# Side-chain swaps in a minibinder against a Bacillaceae DUF4367 domain-containing protein

Target sequence: MVSYLIAKPSYIPNGYKQVNESFYLAEKDMGEDPTVELEYSNGEASFSTSQQGIAQTNDLEYLWRNFEESESYSLHGFEFVYVKSEKMNATGMRVAVPEKGYKITLIADKLSKEEMEKVLLSMVEK

Starting 65-residue binder: SLKEIVENNFEEAVRILREAVRTGDLETAERLLFLAANSPKVSGKHTFTLVKSLARALLQYRRSQ

Modelled complex:
């Protein structure tokens, strides 16, 4: 179904458990790989990861362009983007894995930058 | 008004946001989120729900060609 392996985190912040797994297909183009979304919650807070093909347009730019804080950096040989908005009660992080053909976006309300990095690294360092 | 909806009928706000993305009206979707983010009457939990709803709708309806 997808051209790359579905990445699941091996690091999950304390108290969070997987509460959903979803596949999204483009309405007009059934030939593309689906976006794979995983959602985790501890009952009060949540985060989600969305894995998509590296060549897909990053439609989340419409969301992130209004976040007040933004940072791009390298970590463990991967390119990361971190965004934060106090007003939106949200943080976002993306890691690109071009050698495997995908990227992963994480959106959370209560995770620290470091926790988000650990989740994403545990998904892509295999 | 969109402000009244997001403050007083949150379920309707989510529905309008998702439909706006589905039909390509991203300006309305962003306006709903902006109104929520700047309103003292909208909880942070509701604002984050709109963030997640916008993200999911973008991934579902506005995929690359």

The site combined a target helix bearing Leu60, Tyr62, Leu63, Arg65 and Asn66, a sheet bearing Tyr24, Glu37, Glu39, Ala90 and Ile107, and neighbouring loops. The binder met it with helix 3 (including positions 26–38), helix 4 (including 44–60) and a tail (61–65).

Every structure and binding effect here is a computed best guess, and none was measured. Swaps came in groups, so explanations are inferences. Residues are the binder's unless marked as the target's.

## Ala37 to Asp, Phe48 to His, Leu58 to Lys, Leu59 to Gln

Ala37 had touched target Lys87, and Phe48 lay against target Ala90, Ile107, Ala108 and Asp109. Leu58 met target Asp59, Leu60 and Tyr62, while Leu59 met target Thr35 and Leu60.

If tested, this variant should come out far behind the starting design. No reliable docking emerged, plausibly because so much nonpolar surface had turned polar.

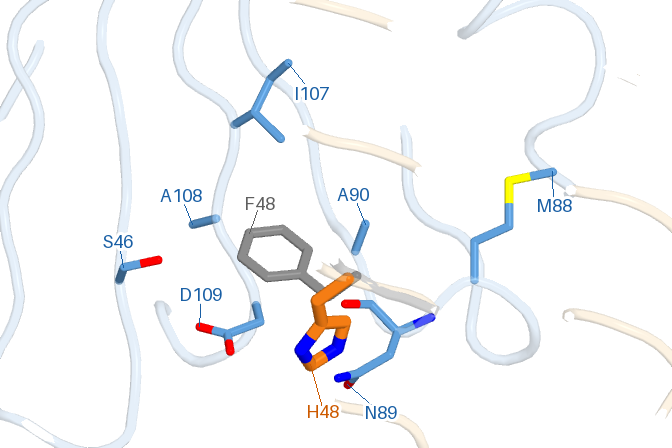
Phe48 to His on the earlier pose near target Ala90, Ile107 and Asp109, with old side chains gray, new ones orange and target residues blue. Dashes in these pictures mark polar contacts in a single prediction; some don't hold up in repeat predictions, and the text doesn't count them.

## Leu26 to Trp, Leu33 to Phe, Thr47 to Met, Ala55 to Val

Leu26 had rested on target Tyr62, and Leu33 and Thr47 on target Met88. Ala55 only grazed target Leu60, Leu63 and Ile107.

According to the prediction, this variant bound worse than the running best. Val55 reached target Leu60 and Met47 kept its contact, but both new aromatics largely lost theirs. Glu30 also let go of target Arg65 and Asn66, so extra bulk may have unsettled helix 3.

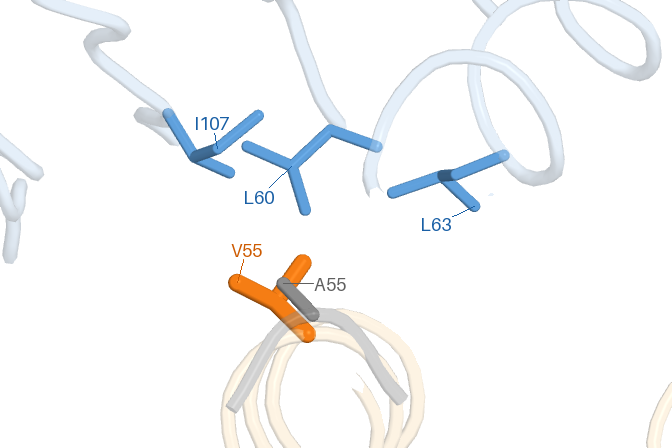
Ala55 to Val with target Leu60, Leu63 and Ile107.

## Arg22 to Lys, Lys45 to Ile, Arg62 to Asn

Arg22, in helix 2, had brushed target Glu27, and Lys45 target Glu44 and Asn89. Arg62 leaned on target Asp59.

The variant showed sharply reduced predicted binding and no trustworthy placement. These modest contacts don't explain that, though losing positive charge near an acidic surface may have contributed.

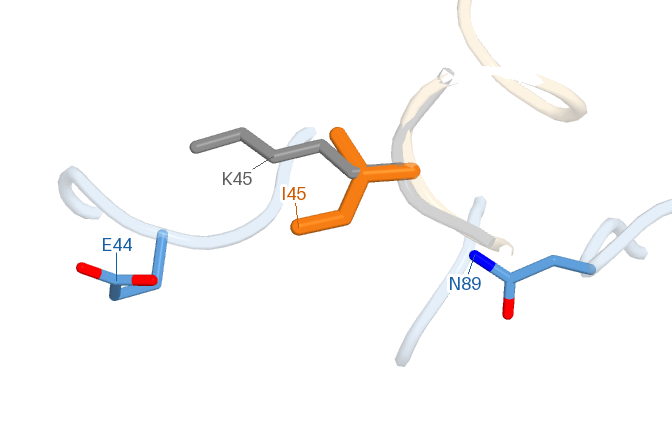
Lys45 to Ile on the earlier pose, with target Glu44 and Asn89.

## Leu26 to Met, Phe48 to Leu, Leu54 to Lys, Tyr61 to Phe

Leu26 and Leu54 had touched target Tyr62 and Leu63 respectively, Phe48 the patch around target Ile107, and Tyr61 target Glu27.

With these swaps, the modelled binder held the target much less firmly. It shifted, leaving Met26 unengaged and Lys54 on target Tyr62, while Phe61 kept its contact. Leu48 met target Met88, Ala90 and Ile107 but not Ala108 or Asp109, suggesting a poor substitute for the broad ring.

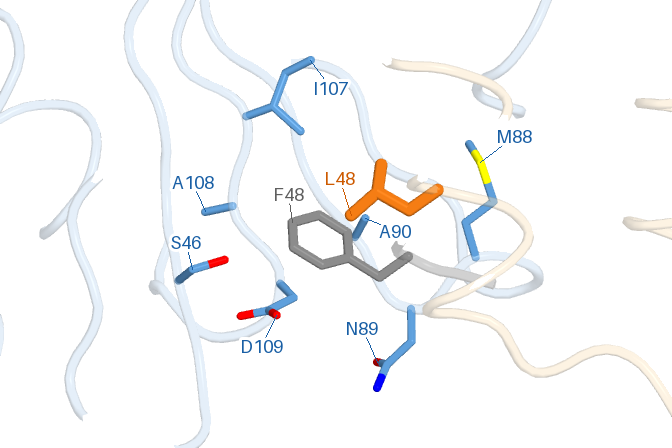
Phe48 to Leu with target Met88, Ala90, Ile107, Ala108 and Asp109.

## Asn38 to Tyr, Arg56 to Thr, Leu58 to Met

Asn38 had hydrogen-bonded to target Lys87, Arg56 formed salt bridges with target Glu37 and Glu39, and Leu58 lay on target Asp59, Leu60 and Tyr62.

Following these swaps, the target was expected to be bound about as well as by the running best. Tyr38 rested on target Lys87, Thr56 touched target Tyr24 and hydrogen-bonded to Glu37, and Met58 retained target Asp59 and Tyr62. The new contacts perhaps offset the lost salt bridges. The starting design remained the running best.

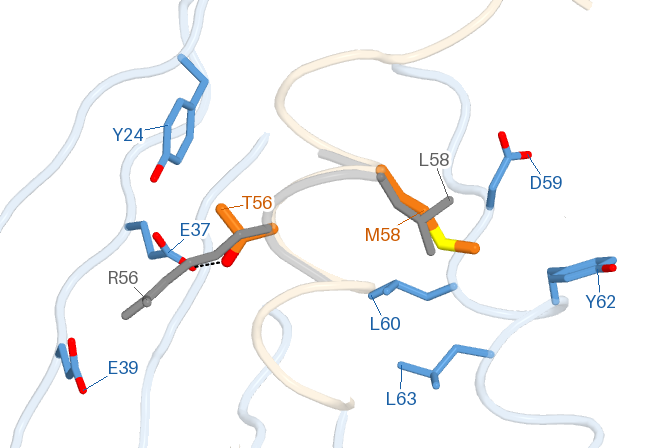
Leu58 to Met and Arg56 to Thr with target Tyr24, Glu37, Asp59 and Tyr62.

## Leu33 to Tyr, Gly44 to Ala, Tyr61 to Val, Gln65 to Ala

Leu33 had touched target Met88, Gly44 made a backbone hydrogen bond with target Asn89, and Tyr61 met target Glu27. Gln65 had no lasting partner.

In a test, this variant should fall behind the running best. Tyr33 added target Leu63 and a hydrogen bond to Asn66, Ala44 kept the backbone bond, and Ala65 stayed free. However, Val61 made only glancing contacts, Val51 left target Ala90 and Leu58 left target Tyr62, which may have outweighed the gains.

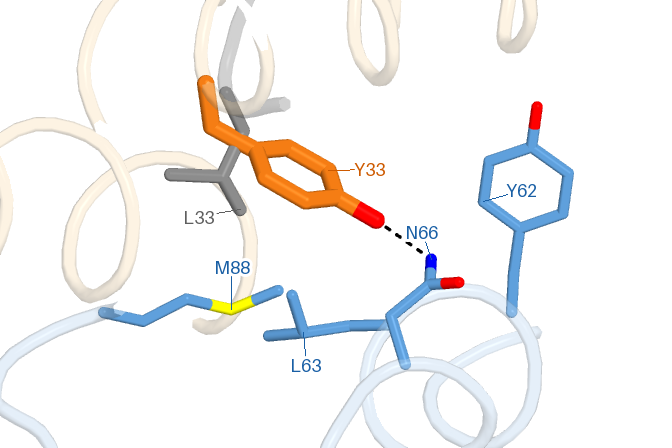
Leu33 to Tyr with target Leu63, Asn66 and Met88.

## Gly44 to Lys, Leu59 to Ser, Tyr61 to Lys

Gly44 had bonded to target Asn89, Leu59 covered target Thr35 and Leu60, and Tyr61 touched target Glu27.

The prediction had this variant binding worse than the running best. Lys44 kept the backbone bond, while Lys61 merely skimmed target Asp59. Ser59 hydrogen-bonded to target Glu37, probably poor compensation for uncovering a nonpolar spot.

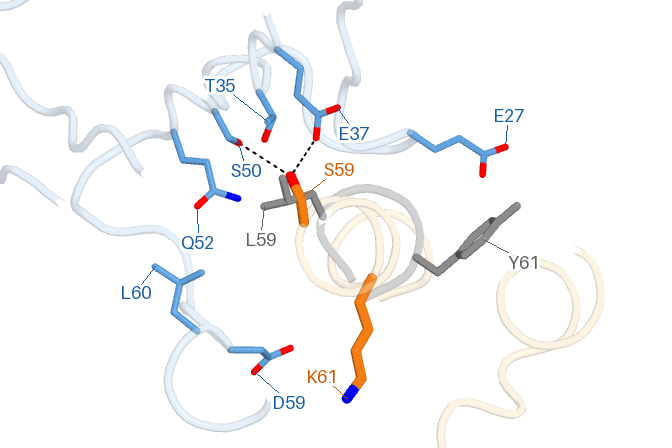
Leu59 to Ser and Tyr61 to Lys with target Glu27, Thr35, Glu37 and Leu60.

## Leu26 to Lys, Phe34 to Leu, Asn38 to Asp, Leu59 to Ile

Leu26 had touched target Tyr62, Phe34 had no lasting partner, Asn38 bonded to target Lys87, and Leu59 covered target Thr35 and Leu60.

This variant showed improved computed binding. Lys26 kept target Tyr62 and added a salt bridge to Asp59, while Asp38 formed one with target Lys87. Leu34 reached target Asn66, and Ile59 added target Gln52. Matching charges at the rim while preserving nonpolar packing probably helped. All four swaps entered the new running best.

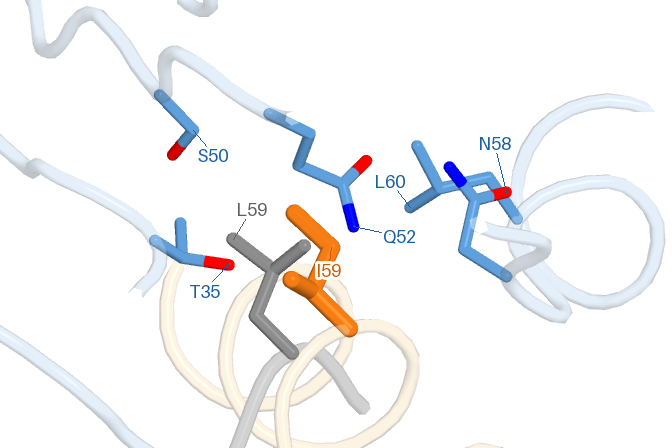
Leu59 to Ile with target Thr35, Gln52 and Leu60.

## Glu30 to Val, Gly44 to Gln, Phe48 to Lys, Tyr61 to Lys

Glu30 had engaged target Arg65 and Asn66, Gly44 target Asn89, and Phe48 the target's Ile107 patch. Tyr61 by now only brushed target Glu27.

With these swaps, the binder was predicted to hold on far less firmly. Val30 and Lys48 barely reached the target, and Gln44 lost the backbone bond. Lys61 hydrogen-bonded to target Thr57, apparently too little to replace a salt bridge and an aromatic anchor.

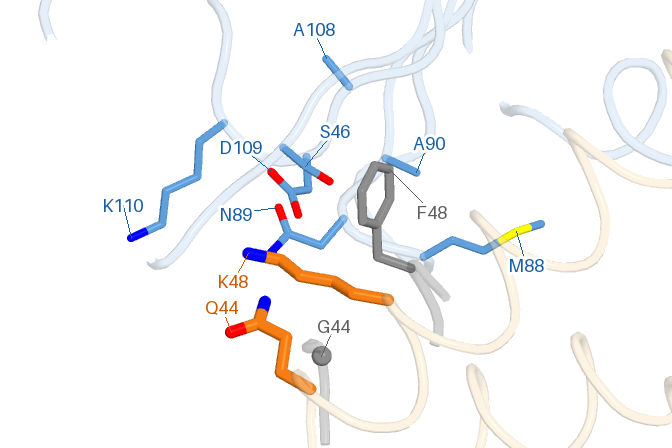
Phe48 to Lys and Gly44 to Gln with target Asn89, Ala90, Asp109 and Lys110.

## Ala37 to Leu, Arg56 to Lys, Ile59 to Arg

Ala37 had touched target Lys87, Arg56 engaged target Tyr24 and Glu37, and Ile59 covered target Thr35, Gln52 and Leu60.

After these swaps, the target was expected to be bound far worse than by the running best, and no dependable complex emerged. Since Thr56 had been tolerated, the likelier culprits were a long, charged Arg59 on a nonpolar spot or crowding by Leu37.

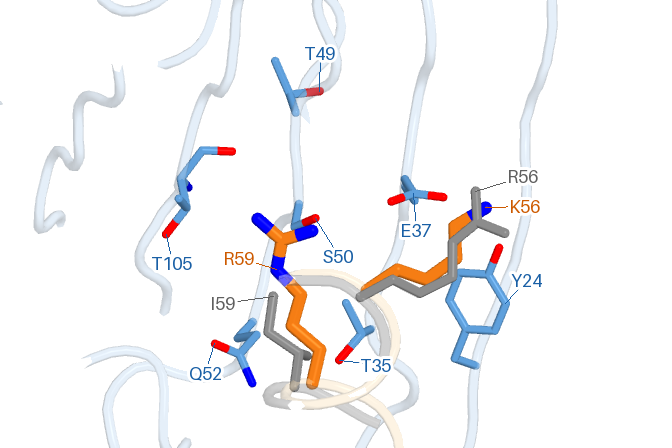
Ile59 to Arg and Arg56 to Lys on the earlier pose, with target Tyr24, Thr35, Glu37 and Gln52.

## Ala37 to Gln, Asp38 to Tyr, Phe48 to Ile, Arg62 to Leu

Ala37 and Asp38 had met target Lys87, and Phe48 the target's Ile107 patch. Arg62 now paired with target Glu32 and touched Thr57 and Asn58.

If tested, this variant should trail the running best badly. Its position on the target was uncertain. Tyr38 had been tolerated earlier, so suspicion fell more on losing the ring at 48 or enlarging Ala37.

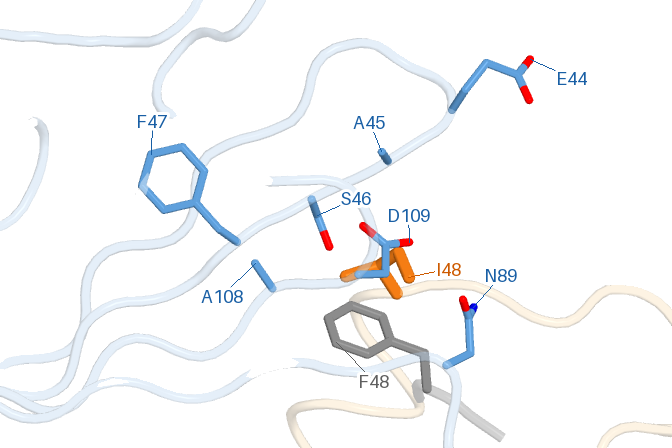
Phe48 to Ile on the earlier pose, with target Ser46, Ala108 and Asp109.

## Glu30 to Trp, Thr47 to Trp, Phe48 to Gln, Ala55 to Ile

Glu30 had held target Arg65 and Asn66, Thr47 target Met88, and Phe48 the target's Ile107 patch, which Ala55 also grazed.

By the prediction, this variant bound far worse than the running best. The binder shifted, with Trp30 on target Tyr62, Leu63 and Asn66, Trp47 on target Met88 and Ala90, and Ile55 on target Leu60. Gln48 hydrogen-bonded to target Ser46 and Asp109. Added bulk seemingly could not replace the original fit and the Glu30 salt bridge.

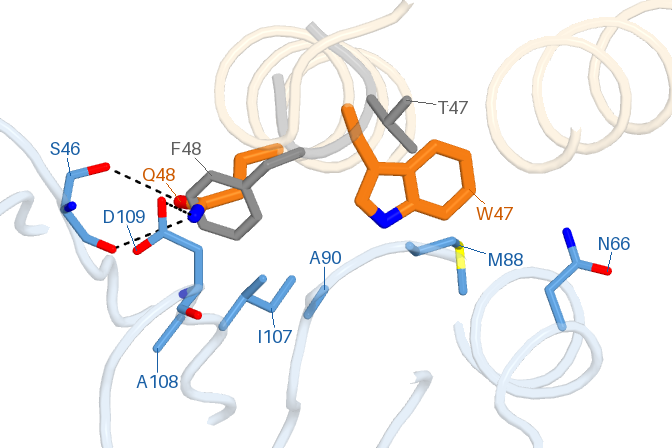
Phe48 to Gln and Thr47 to Trp with target Ser46, Met88, Ala90 and Asp109.

## Glu27 to Leu, Leu58 to Ile, Tyr61 to Trp, Arg62 to Trp

Glu27 had grazed target Tyr62, and Tyr61 target Glu27. Leu58 lay on target Asp59, Leu60 and Tyr62, and Arg62 paired with target Glu32.

The variant showed reduced modelled binding. Leu27 remained marginal and Trp61 found no partner. Trp62 gave up the salt bridge for target Asp59 and Tyr62. Ile58 lost target Tyr62, perhaps because its early branching reached less far than leucine or methionine.

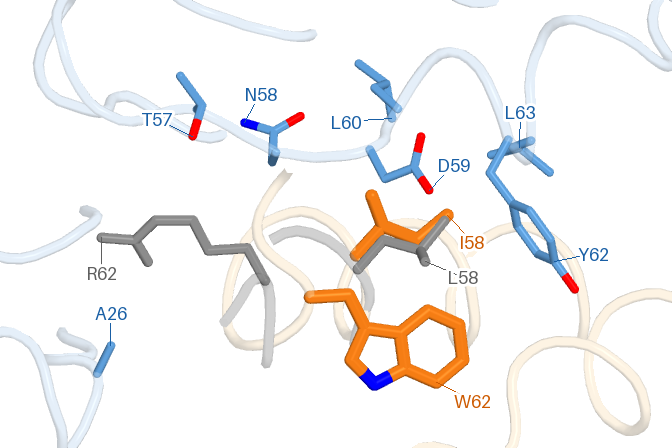
Leu58 to Ile and Arg62 to Trp with target Asp59, Leu60 and Tyr62.

## Val51 to Ile, Arg62 to Pro, Arg63 to Ser

Val51 had sat among target Leu63, Met88 and Ala90. Arg62 engaged target Glu32, Thr57 and Asn58, while Arg63 only skimmed target Thr57.

With these swaps, the binder held the target more firmly in the prediction. Ile51 traded target Ala90 for Phe67, Pro62 rested on target Ala26, and Ser63 hydrogen-bonded to target Asp59. A fuller core and a stiffer tail may have outweighed the lost salt bridge and Gly44 backbone bond. This became the running best.

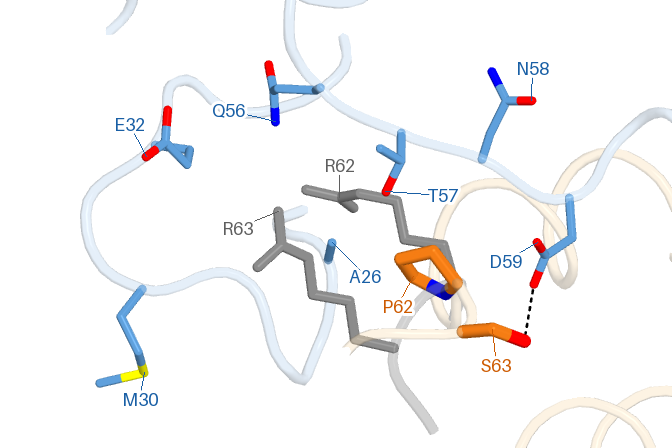
Arg62 to Pro and Arg63 to Ser with target Ala26, Glu32, Thr57 and Asp59.

## Glu30 to Asp, Lys52 to Val, Leu58 to Ala, Ser63 to Thr

Glu30 had held target Arg65 and Asn66, and Lys52 target Glu39 and Ser46. Leu58 spanned target Asp59, Leu60, Tyr62 and Leu63, and Ser63 bonded to target Asp59.

Following these swaps, the target was predicted to be bound far worse than by the running best. Asp30 kept its salt bridge and hydrogen bond, but Val52 and Thr63 disengaged and Ala58 scarcely reached anything. Those losses probably dominated, and Lys26 also drifted near the like-charged target Arg65.

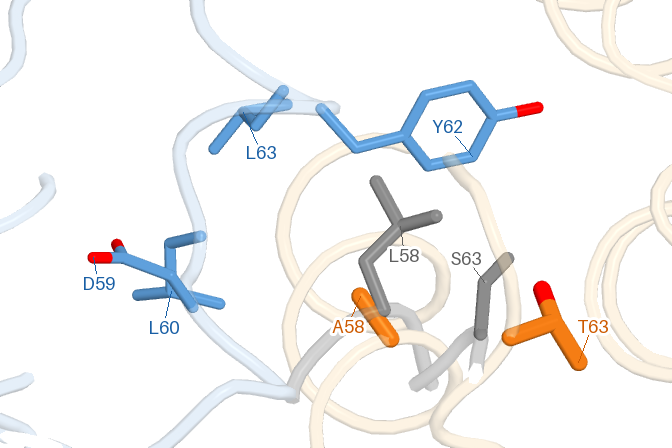
Leu58 to Ala and Ser63 to Thr with target Asp59, Leu60, Tyr62 and Leu63.

## Lys26 to Glu, Leu34 to Gln, Ile51 to Phe

Lys26 had engaged target Asp59 and Tyr62, Leu34 target Asn66, and Ile51 target Leu63, Phe67 and Met88.

This variant should test far behind the running best. Glu26 lost the salt bridge, and target Asp59 may have repelled it. Gln34 disengaged. Phe51 touched target Leu63, Phe67, Ala90 and Ile107, but Leu58 came off target Leu60, hinting that the ring propped helix 4 away.

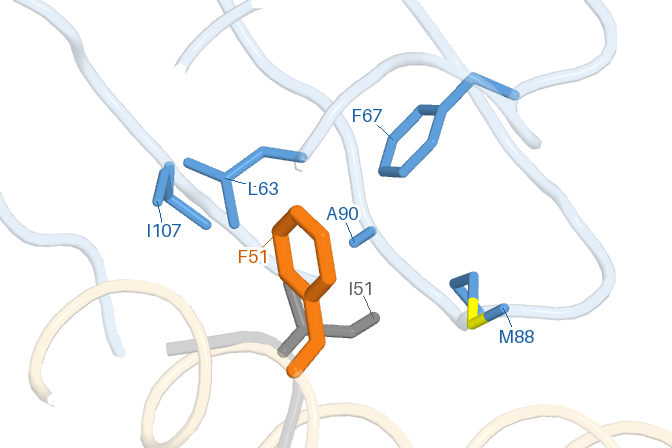
Ile51 to Phe with target Leu63, Phe67, Met88, Ala90 and Ile107.

## Glu27 to Val, Glu30 to Ser, Leu33 to Tyr, Ser63 to Arg

Glu27 had grazed target Tyr62, Glu30 held target Arg65 and Asn66, Leu33 touched target Met88, and Ser63 bonded to target Asp59.

According to the prediction, this variant bound far worse than the running best. Val27, Ser30 and Arg63 had no lasting partners. Tyr33 again gained target Leu63 and Asn66, but Leu34 left target Asn66 and Ile51 left target Phe67, suggesting that it displaced neighbours while polar anchors were lost.

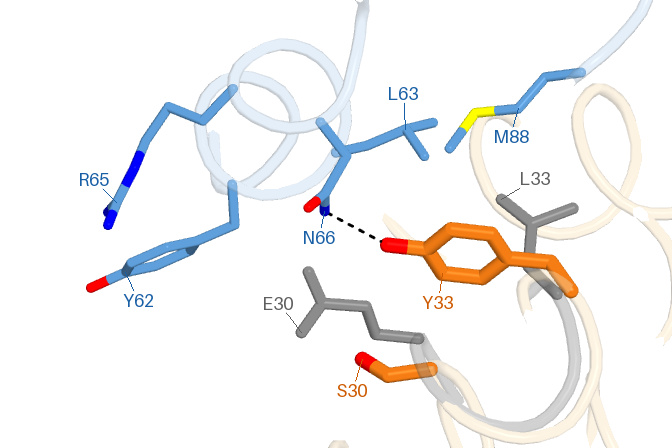
Leu33 to Tyr and Glu30 to Ser with target Leu63, Arg65, Asn66 and Met88.

## The resulting design and what the target wants

The overall best carried Lys26, Leu34, Asp38, Ile51, Ile59, Pro62 and Ser63. It was predicted to bind far better than the starting design, with a confidently modelled interface.

Final sequence: SLKEIVENNFEEAVRILREAVRTGDKETAERLLLLAADSPKVSGKHTFTLIKSLARALIQYPSSQ

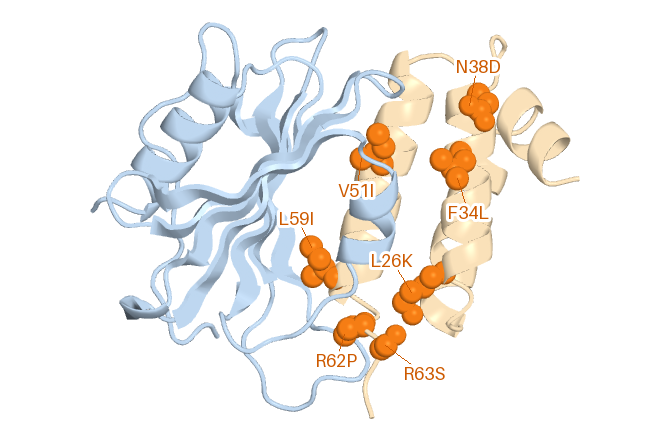
The whole final complex, with the target pale blue, the binder pale orange and changed side chains as orange spheres.

The predictions favor a snug nonpolar face on helix 4: Phe48 over target Ala90 and Ile107, Ile51 against target Leu63, Phe67 and Met88, Leu58 along the target helix, and Ile59 on target Tyr24, Thr35 and Leu60. Leu33, Ala37, Thr47 and Leu54 completed that packing.

Around it, they favor complementary charges: Lys26 for target Asp59, Glu30 for target Arg65, Asp38 for target Lys87, and Lys52 for target Glu39. Position 56 accepted a hydrogen bond in place of its salt bridges, and the tail did best with Pro62 and a small, hydrogen-bonding Ser63.

They disfavor replacing Phe48 or Glu30, polar residues at 58 or 59, an acid at 26, aromatics at 33 or 51, and enlarging Ala37 or Ala55. Because no swap was tried alone, each of these preferences remains an inference.